# An antibody Fv against a Veillonella DUF2922 protein

An arginine in a highly charged loop is the focus of this site, approached by both the antibody heavy chain (HC) and light chain (LC). The target is a DUF2922 domain-containing protein from an unclassified Veillonella, possibly a single domain of it.

Target sequence: MAASTVVKKELHLVFTDTSKEEVNIVVAFPKEGVTKTEIDTVGQLMVEKDVLRGRKDQRLTNFQHGALVTTESTVVE

Starting Fv: VH: EVQLVESGGGLVQPGGSLRLSCAASGFDLSIFYIHWVRQAPGKGLEWVGWISTFFGDTDYADSVKGRFTISADTSKNTAYLQMNSLRAEDTAVYYCARREPGFSYWGQGTLVTVSS VL: DIQMTQSPSSLSASVGDRVTITCRASQDIDYELAWYQQKPGKAPKLLIYSYKNLYSGVPSRFSGSGSGTDFTLTISSLQPEDFATYYCQQDLESPRTFGQGTKVEIK

A model of the two together, with the target as the first chain:
Amino acid sequence: MAASTVVKKELHLVFTDTSKEEVNIVVAFPKEGVTKTEIDTVGQLMVEKDVLRGRKDQRLTNFQHGALVTTESTVVE
Amino acid sequence: EVQLVESGGGLVQPGGSLRLSCAASGFDLSIFYIHWVRQAPGKGLEWVGWISTFFGDTDYADSVKGRFTISADTSKNTAYLQMNSLRAEDTAVYYCARREPGFSYWGQGTLVTVSS
Amino acid sequence: DIQMTQSPSSLSASVGDRVTITCRASQDIDYELAWYQQKPGKAPKLLIYSYKNLYSGVPSRFSGSGSGTDFTLTISSLQPEDFATYYCQQDLESPRTFGQGTKVEIK
């Protein structure tokens, strides 16, 4: 076992806004075992209901995809 | 349960300063915009500004631009409204609100009175 | 900035009456219109979002309609608890702007 290992898990939701700019929203600690279908459903709902805004209060217009990003840091002796 | 609680209102002289707090619970301030809306006695609702801690931006109504500053401390899940160079016309109940669409969550409001 | 013009500024009505309040935006706001109810000493309460969608817990006697620049809030059968001031608000862009309000009073 390493002396110390830190694992950071993030869910990145990728959208476009009304200016056609890419908007990346980062959510820490997604639940264990989250599926592509669940991620896509949440992303589409955020666009459909205009729940979150992009930069400068811009509407989000399309959900592109989600990505699970894992970062691992190990203390070196 | 989503809650917003404003505090820090009071009586202040013209030209003075005051800082309001908006304590959020039940949601993550680092994701959602927080808006400030005010209502002068006997008057309608006026949007003051917003903060997005995630994108690192703010915006303000022209009536307060240059005098008010919105900030946040995500570790405390709290937004702040720093009001400087206060004028009599700034007298109002100040609300913080979360958008989802429409302002679905409001605090109880905190009264700021600017008077000699 | 988008200006919201609300009409009438006040009205008197009896319990059971059908009440209609209108709101006009100075430019097209798509579907991004909200309605609020406010009673004295209280924060506004969201009734309708995205011009027609009833917010959770709001009685079905409230409904919204319209599109683009012209919107309507309807109370189908006015109840004693509905005597309040109502505001429309465009939710499309900053600055968010509100109508001047409509006070609904007992006849």

Numbering is sequential along each chain and follows no antibody scheme. Every structure, and every gain, loss or neutral result, is estimated by computation rather than measured. Each variant is built on and compared with the template, the best design so far.

Initially, that arginine, target Arg53, lies against HC Tyr33 and forms a salt bridge with LC Glu32. Its loop also carries acidic Asp50 and Asp57, hydrophobic Val51 and Leu52, and basic Arg55, Lys56 and Arg59. An adjacent target strand, Val23 to Ala28, meets CDR-H2.

## The charged loop and its surroundings

Variant 1, HC p.Asp57Glu + HC p.Pro101Gly + LC p.Glu32Leu, is predicted to bind better and becomes the template. In CDR-H2, the longer Glu57 keeps the hydrogen bond to the target Lys56 backbone and adds packing against Arg55 and Lys56. In CDR-H3, Gly101 makes backbone hydrogen bonds with target Lys49 and Asp50, which proline only grazes, plausibly because glycine offers flexibility and an amide hydrogen. In CDR-L1, Leu32 rests on target Arg59, giving up salt bridges to Arg53 and Arg59 but removing a negative charge near Asp50. The individual contributions are unresolved.

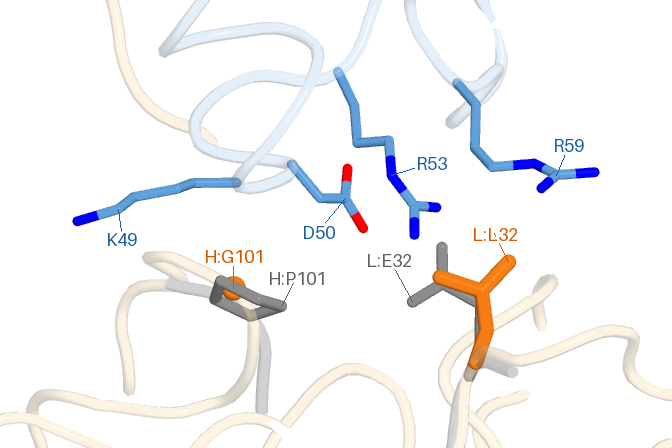
LC p.Glu32Leu and HC p.Pro101Gly, with old side chains in gray, new ones in orange, and target Lys49, Asp50, Arg53 and Arg59 in blue. Throughout, dashed lines are the polar contacts of just the one model drawn; the text counts only contacts that most of the models share.

Variant 2, HC p.Phe54Asp + HC p.Arg99Met, is expected to reduce affinity. CDR-H2 Phe54 packs against target Asn24 and Ile25, whereas aspartate finds no lasting partner. In CDR-H3, Met99 lies against target Arg53 but cannot keep arginine's salt bridge to Asp50. Either loss could outweigh the relief of separating two arginines.

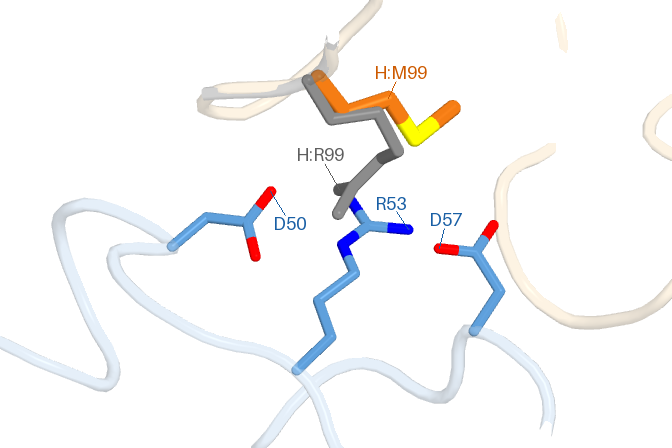
HC p.Arg99Met near target Asp50, Arg53 and Asp57, with the old binder overlaid on the new pose.

Variant 3, HC p.Arg99Asn + LC p.Leu92Trp, is predicted to bind far worse. The short, neutral HC Asn99 loses the salt bridge to target Asp50 and scarcely reaches the loop. Trp92 in CDR-L3 is as peripheral as the leucine it replaces. Elsewhere, the salt bridge between LC Asp30 and target Arg59 also disappears.

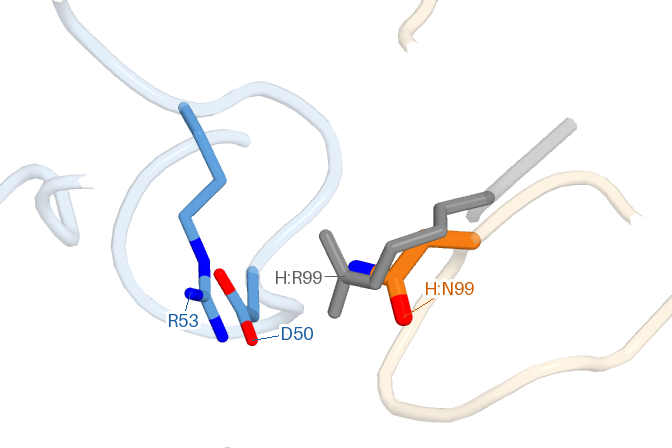
HC p.Arg99Asn beside target Asp50 and Arg53.

## The light-chain rim

Variant 4, LC p.Tyr49Ser + LC p.Leu92Lys, leaves predicted affinity about the same, and the template is retained. The framework serine drops a marginal contact with target Lys49. LC Lys92 gains a hydrogen bond to target Arg53, but through its backbone, so the bond does not call for lysine's charge.

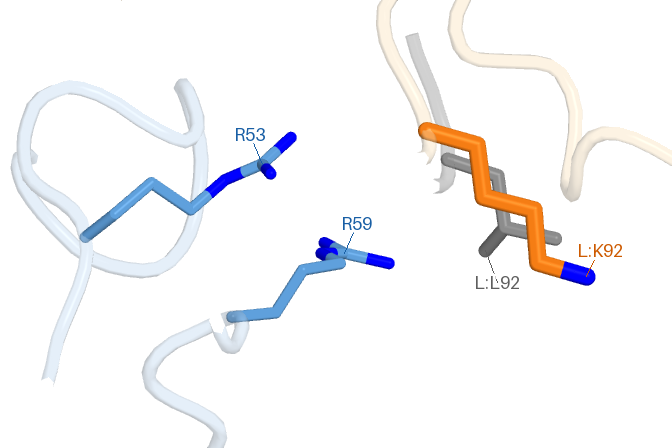
LC p.Leu92Lys beside target Arg53 and Arg59.

Variant 5, LC p.Leu92Tyr, is expected to have little effect on affinity and is not adopted. Tyrosine, like leucine, only brushes target Arg53 and Arg59, suggesting that this side chain contributes little.

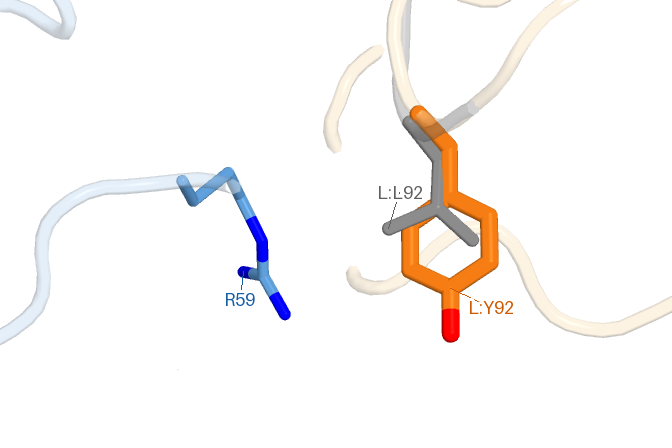
LC p.Leu92Tyr beside target Arg59.

## CDR-H2 and the basic stretch of the loop

Variant 6, HC p.Glu57Gln + HC p.Arg99Ser, is expected to reduce affinity sharply. It removes both the negative charge beside target Arg55 and Lys56 and the positive partner of target Asp50. The complex cannot be modelled reliably, so the new contacts are unknown.

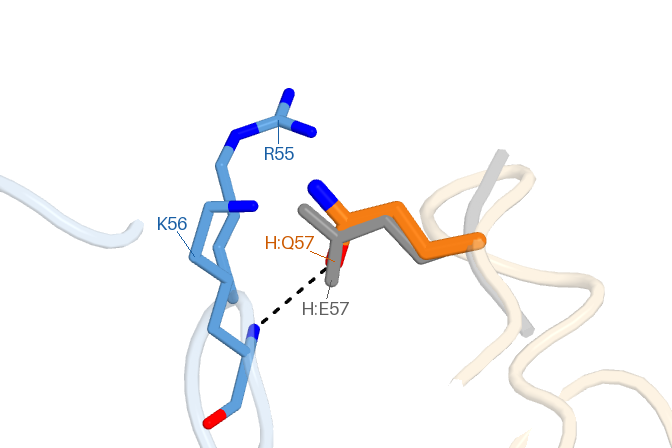
HC p.Glu57Gln with target Arg55 and Lys56.

Variant 7, HC p.Phe55Leu + LC p.Arg96Gly, is predicted to bind much worse. In the template, HC Phe55 covers target Val23, Gly54 and Arg55, while CDR-L3 Arg96 forms a salt bridge with target Asp57. Losing the ring or the charge could be responsible, but no dependable binding arrangement emerges to distinguish them.

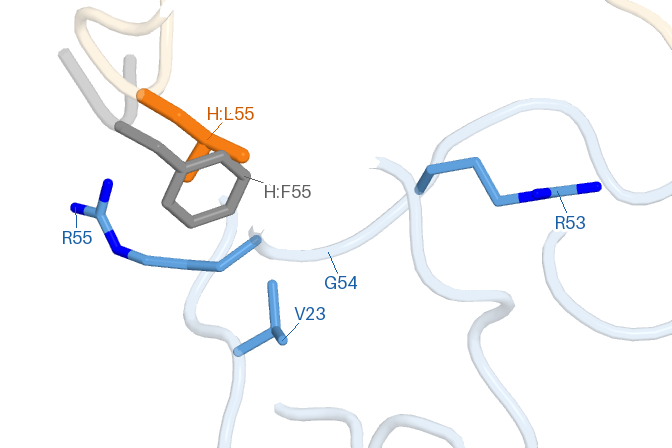
HC p.Phe55Leu with target Val23, Arg53, Gly54 and Arg55.

For variant 8, HC p.Phe55Ile + HC p.Glu57Trp, the prediction is again far worse binding. A branched side chain replaces the flat ring over target Gly54, and a bulky indole replaces the acid beside target Lys56. The position of the Fv is too uncertain to assign contacts.

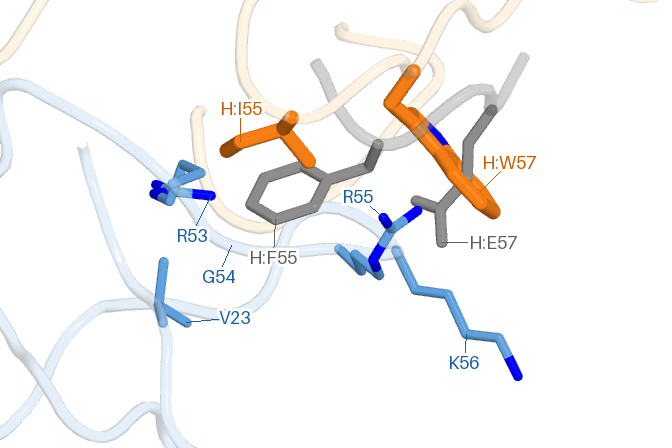
HC p.Phe55Ile + HC p.Glu57Trp with target Val23 and Arg53 to Lys56.

Variant 9, HC p.Glu57Val, is expected to reduce affinity greatly. This change alone leaves the Fv without a well-defined placement. Glutamate lies along target Arg55 and Lys56 and accepts a backbone hydrogen bond from the latter. Valine's side chain offers neither an acceptor nor a complementary charge, which probably explains the loss.

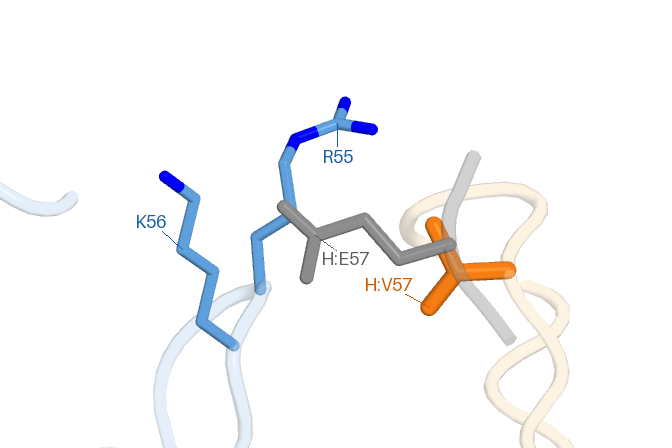
HC p.Glu57Val with target Arg55 and Lys56.

## Contacts along the length of the loop

Variant 10, HC p.Phe32Lys + HC p.Tyr33Asp + HC p.Arg99His, is predicted to bind far worse. In CDR-H1, Lys32 still contacts target Leu52 and adds a hydrogen bond to the Val51 backbone. However, HC Asp33 loses tyrosine's packing against target Arg53 and Asp57 and its bonds to the Gly54 and Asp57 backbones. HC His99 also forfeits the salt bridge to target Asp50.

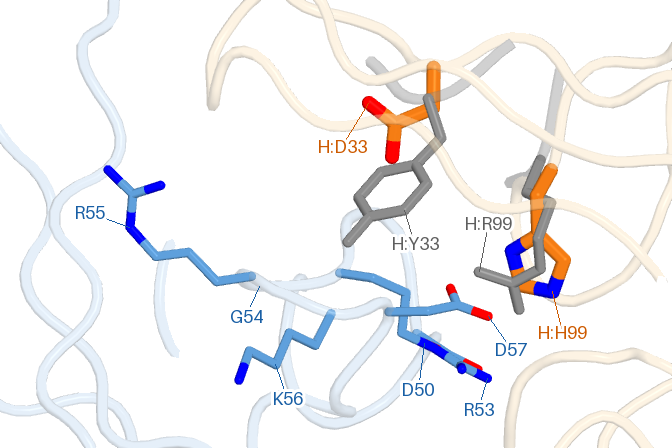
HC p.Tyr33Asp and HC p.Arg99His with target Asp50 and Arg53 to Asp57.

Variant 11, HC p.Phe32Met + LC p.Asp30Gly + LC p.Ser94Thr, is expected to reduce affinity substantially. HC Met32 preserves packing against target Leu52, and LC Thr94 preserves the hydrogen bond to target Asp57. The clearest direct loss is the salt bridge from LC Asp30 to target Arg59, although packing by HC Ile31, Phe54 and Glu100 also diminishes.

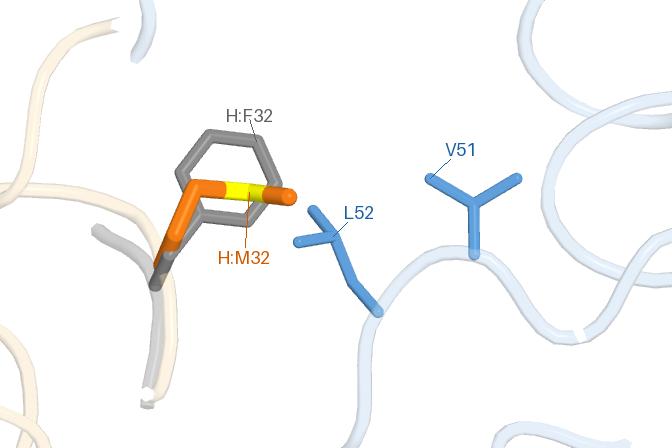
HC p.Phe32Met beside target Val51 and Leu52.

Variant 12, HC p.Phe55Gln + HC p.Gly101Arg + LC p.Leu32Thr, is predicted to bind about as well as the template, which stays. HC Gln55 keeps contact with target Arg55 but not Val23 or Gly54. HC Arg101 shifts its backbone bonding from target Lys49 and Asp50 to Val51, and LC Thr32 still meets target Arg59. New bonds from HC Arg99 to the loop backbone may offset the losses.

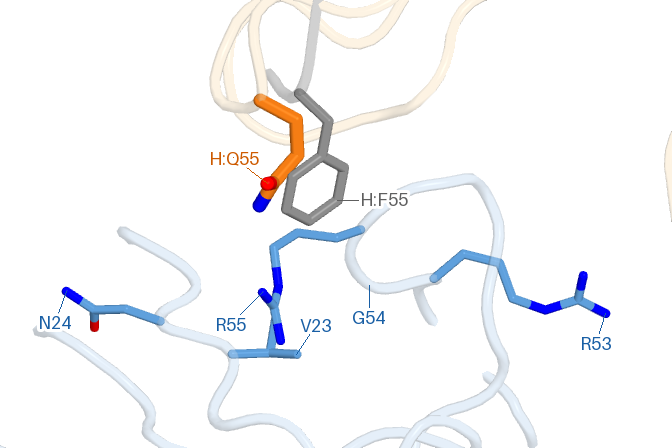
HC p.Phe55Gln with target Val23, Asn24 and Arg53 to Arg55.

Variant 13, HC p.Glu57Asp + LC p.Leu92Trp + LC p.Glu93Lys, is roughly neutral for predicted affinity and is set aside. HC Asp57 trades glutamate's packing and hydrogen bond for a salt bridge with target Lys56, suggesting that either acid can serve. LC Trp92 bonds to target Arg53 through its backbone, while LC position 93 stays at the fringe despite its reversed charge.

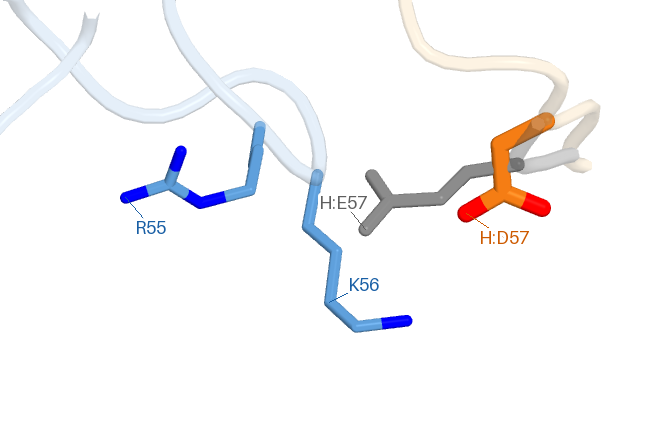
HC p.Glu57Asp beside target Arg55 and Lys56.

Variant 14, HC p.Tyr33Gln + HC p.Glu100Gly, is expected to enhance affinity and becomes the template. HC Gln33 keeps the packing against target Arg53 and replaces tyrosine's bonds to the loop backbone with a hydrogen bond to Asp57. HC Gly100 largely gives up contact with target Val51, while neighbouring HC Arg99 gains a bond to the target Asp50 backbone and packing against Arg53. The smaller residues may let CDR-H3 settle more favorably, but neither change is tested alone.

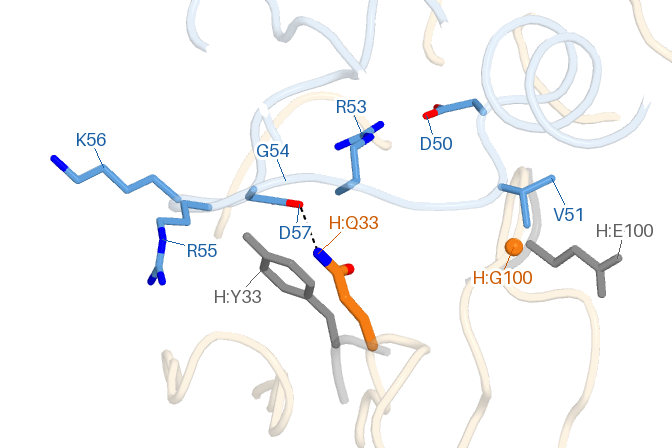
HC p.Tyr33Gln + HC p.Glu100Gly with target Asp50, Val51 and Arg53 to Asp57.

## The strand and the neighbouring loop

Variant 15, HC p.Phe54Gln, is predicted to bind better and is carried forward as the template. Glutamine retains the packing against target Ile25 and adds a hydrogen bond to the Val26 backbone, which a phenyl ring cannot make. Its amide probably suits the strand's accessible backbone groups. HC Phe32 also gains contact with target Val51.

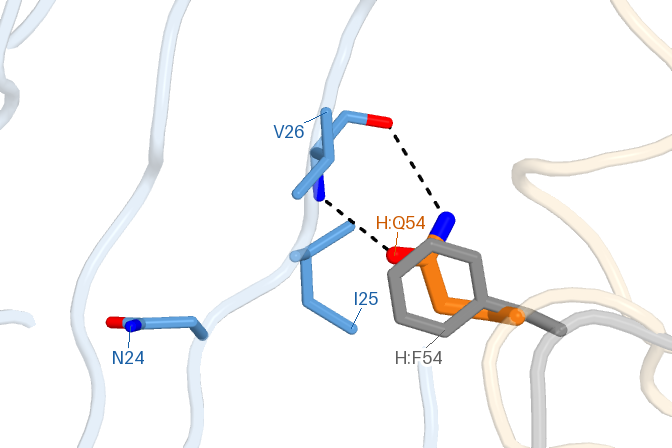
HC p.Phe54Gln beside target Asn24, Ile25 and Val26.

Variant 16, HC p.Arg99His + LC p.Asp91Trp + LC p.Leu92Ala, is expected to reduce affinity. HC His99 keeps the bond to the target Asp50 backbone but loses the salt bridge and the packing against Arg53. LC Trp91 gains a hydrogen bond to target Asp50 at the cost of aspartate's salt bridge with Arg53, and LC Ala92 remains marginal. The loss of both ion pairs is a likely cause.

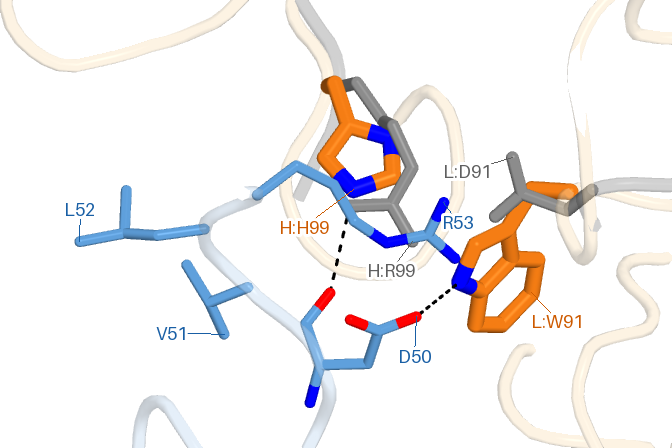
HC p.Arg99His and LC p.Asp91Trp with target Asp50 to Arg53.

With variant 17, LC p.Leu32Glu + LC p.Leu92Lys, predicted affinity is essentially unchanged and the template stands. LC Glu32 regains a salt bridge with target Arg53 but again puts a negative charge near Asp50, and LC Asp30 loses its pairing with target Arg59. These effects may cancel, while LC Lys92 hardly engages the target.

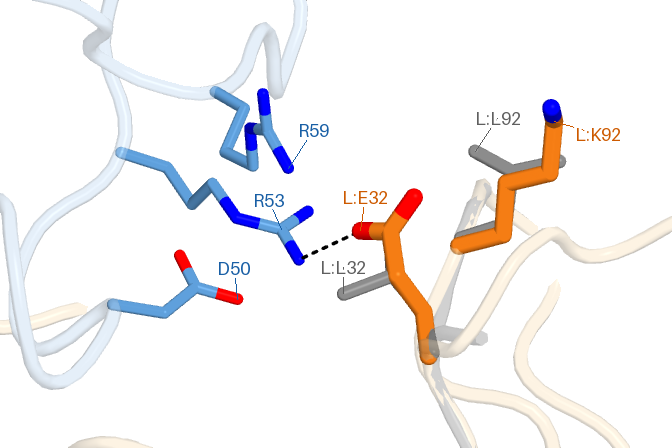
LC p.Leu32Glu + LC p.Leu92Lys with target Asp50, Arg53 and Arg59.

Variant 18, HC p.Phe32Ser + HC p.Gln54Val + LC p.Leu92Lys, is predicted to bind worse. The small HC Ser32 loses most of phenylalanine's contact with target Val51 and Leu52. HC Val54 still meets target Ile25 but lacks the hydrogen bond to Val26. LC Lys92 stays peripheral, so the HC changes are the likelier causes.

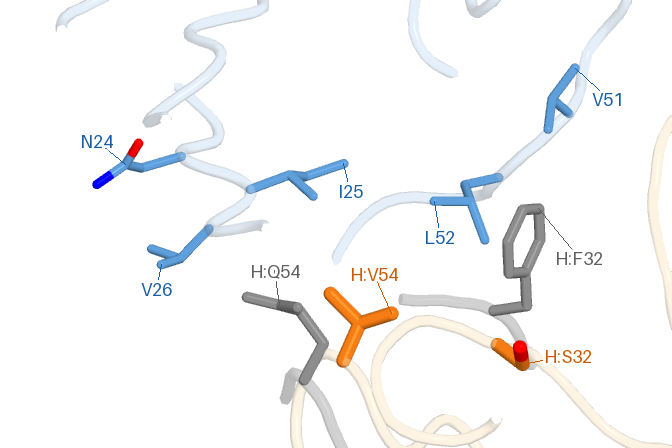
HC p.Gln54Val and HC p.Phe32Ser with target Asn24 to Val26, Val51 and Leu52.

## The interface as a whole

The best design is variant 15, which has a confidently modelled interface and is predicted to bind far better than the starting Fv. It carries HC p.Tyr33Gln + HC p.Phe54Gln + HC p.Asp57Glu + HC p.Glu100Gly + HC p.Pro101Gly + LC p.Glu32Leu.

Final Fv: VH: EVQLVESGGGLVQPGGSLRLSCAASGFDLSIFQIHWVRQAPGKGLEWVGWISTQFGETDYADSVKGRFTISADTSKNTAYLQMNSLRAEDTAVYYCARRGGGFSYWGQGTLVTVSS VL: DIQMTQSPSSLSASVGDRVTITCRASQDIDYLLAWYQQKPGKAPKLLIYSYKNLYSGVPSRFSGSGSGTDFTLTISSLQPEDFATYYCQQDLESPRTFGQGTKVEIK

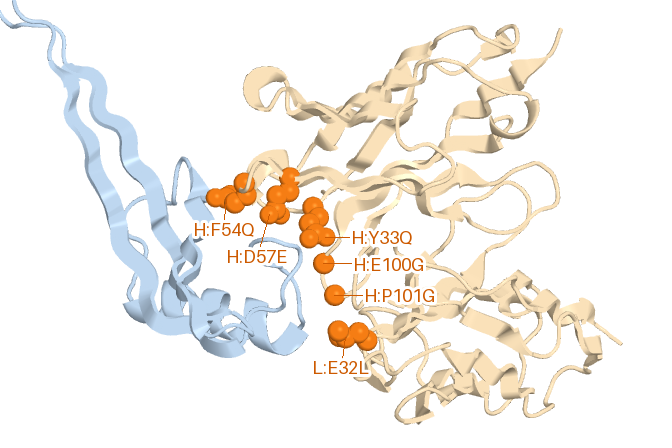
The final complex, with the target in pale blue, the binder in pale orange and side chains that differ from the start as orange spheres.

The predictions favor a binder that matches the loop's charges locally and hydrogen-bonds to the target backbone. Single changes give the firmest guidance: an acid at HC 57, beside target Arg55 and Lys56, and glutamine at HC 54, which both packs and bonds along the strand.

Combined changes support arginine at HC 99, facing target Asp50, and phenylalanine at HC 32, over target Val51 and Leu52. Every variant replacing either is predicted to bind worse, although none isolates the effect. Glutamine at HC 33 and glycines at HC 100 and 101 are likewise favored only as parts of combinations. LC Asp30, Asp91 and Arg96 complete the modelled charge pairing with target Arg59, Arg53 and Asp57, respectively, while HC Ile31, Trp50 and Phe55 supply packing.

The predictions argue against hydrophobic residues at HC 57 and, less directly, against aspartate at HC 33 or 54 and aliphatic replacements at HC 55. LC 92 accepts varied side chains, with no sign that changing it enhances predicted affinity.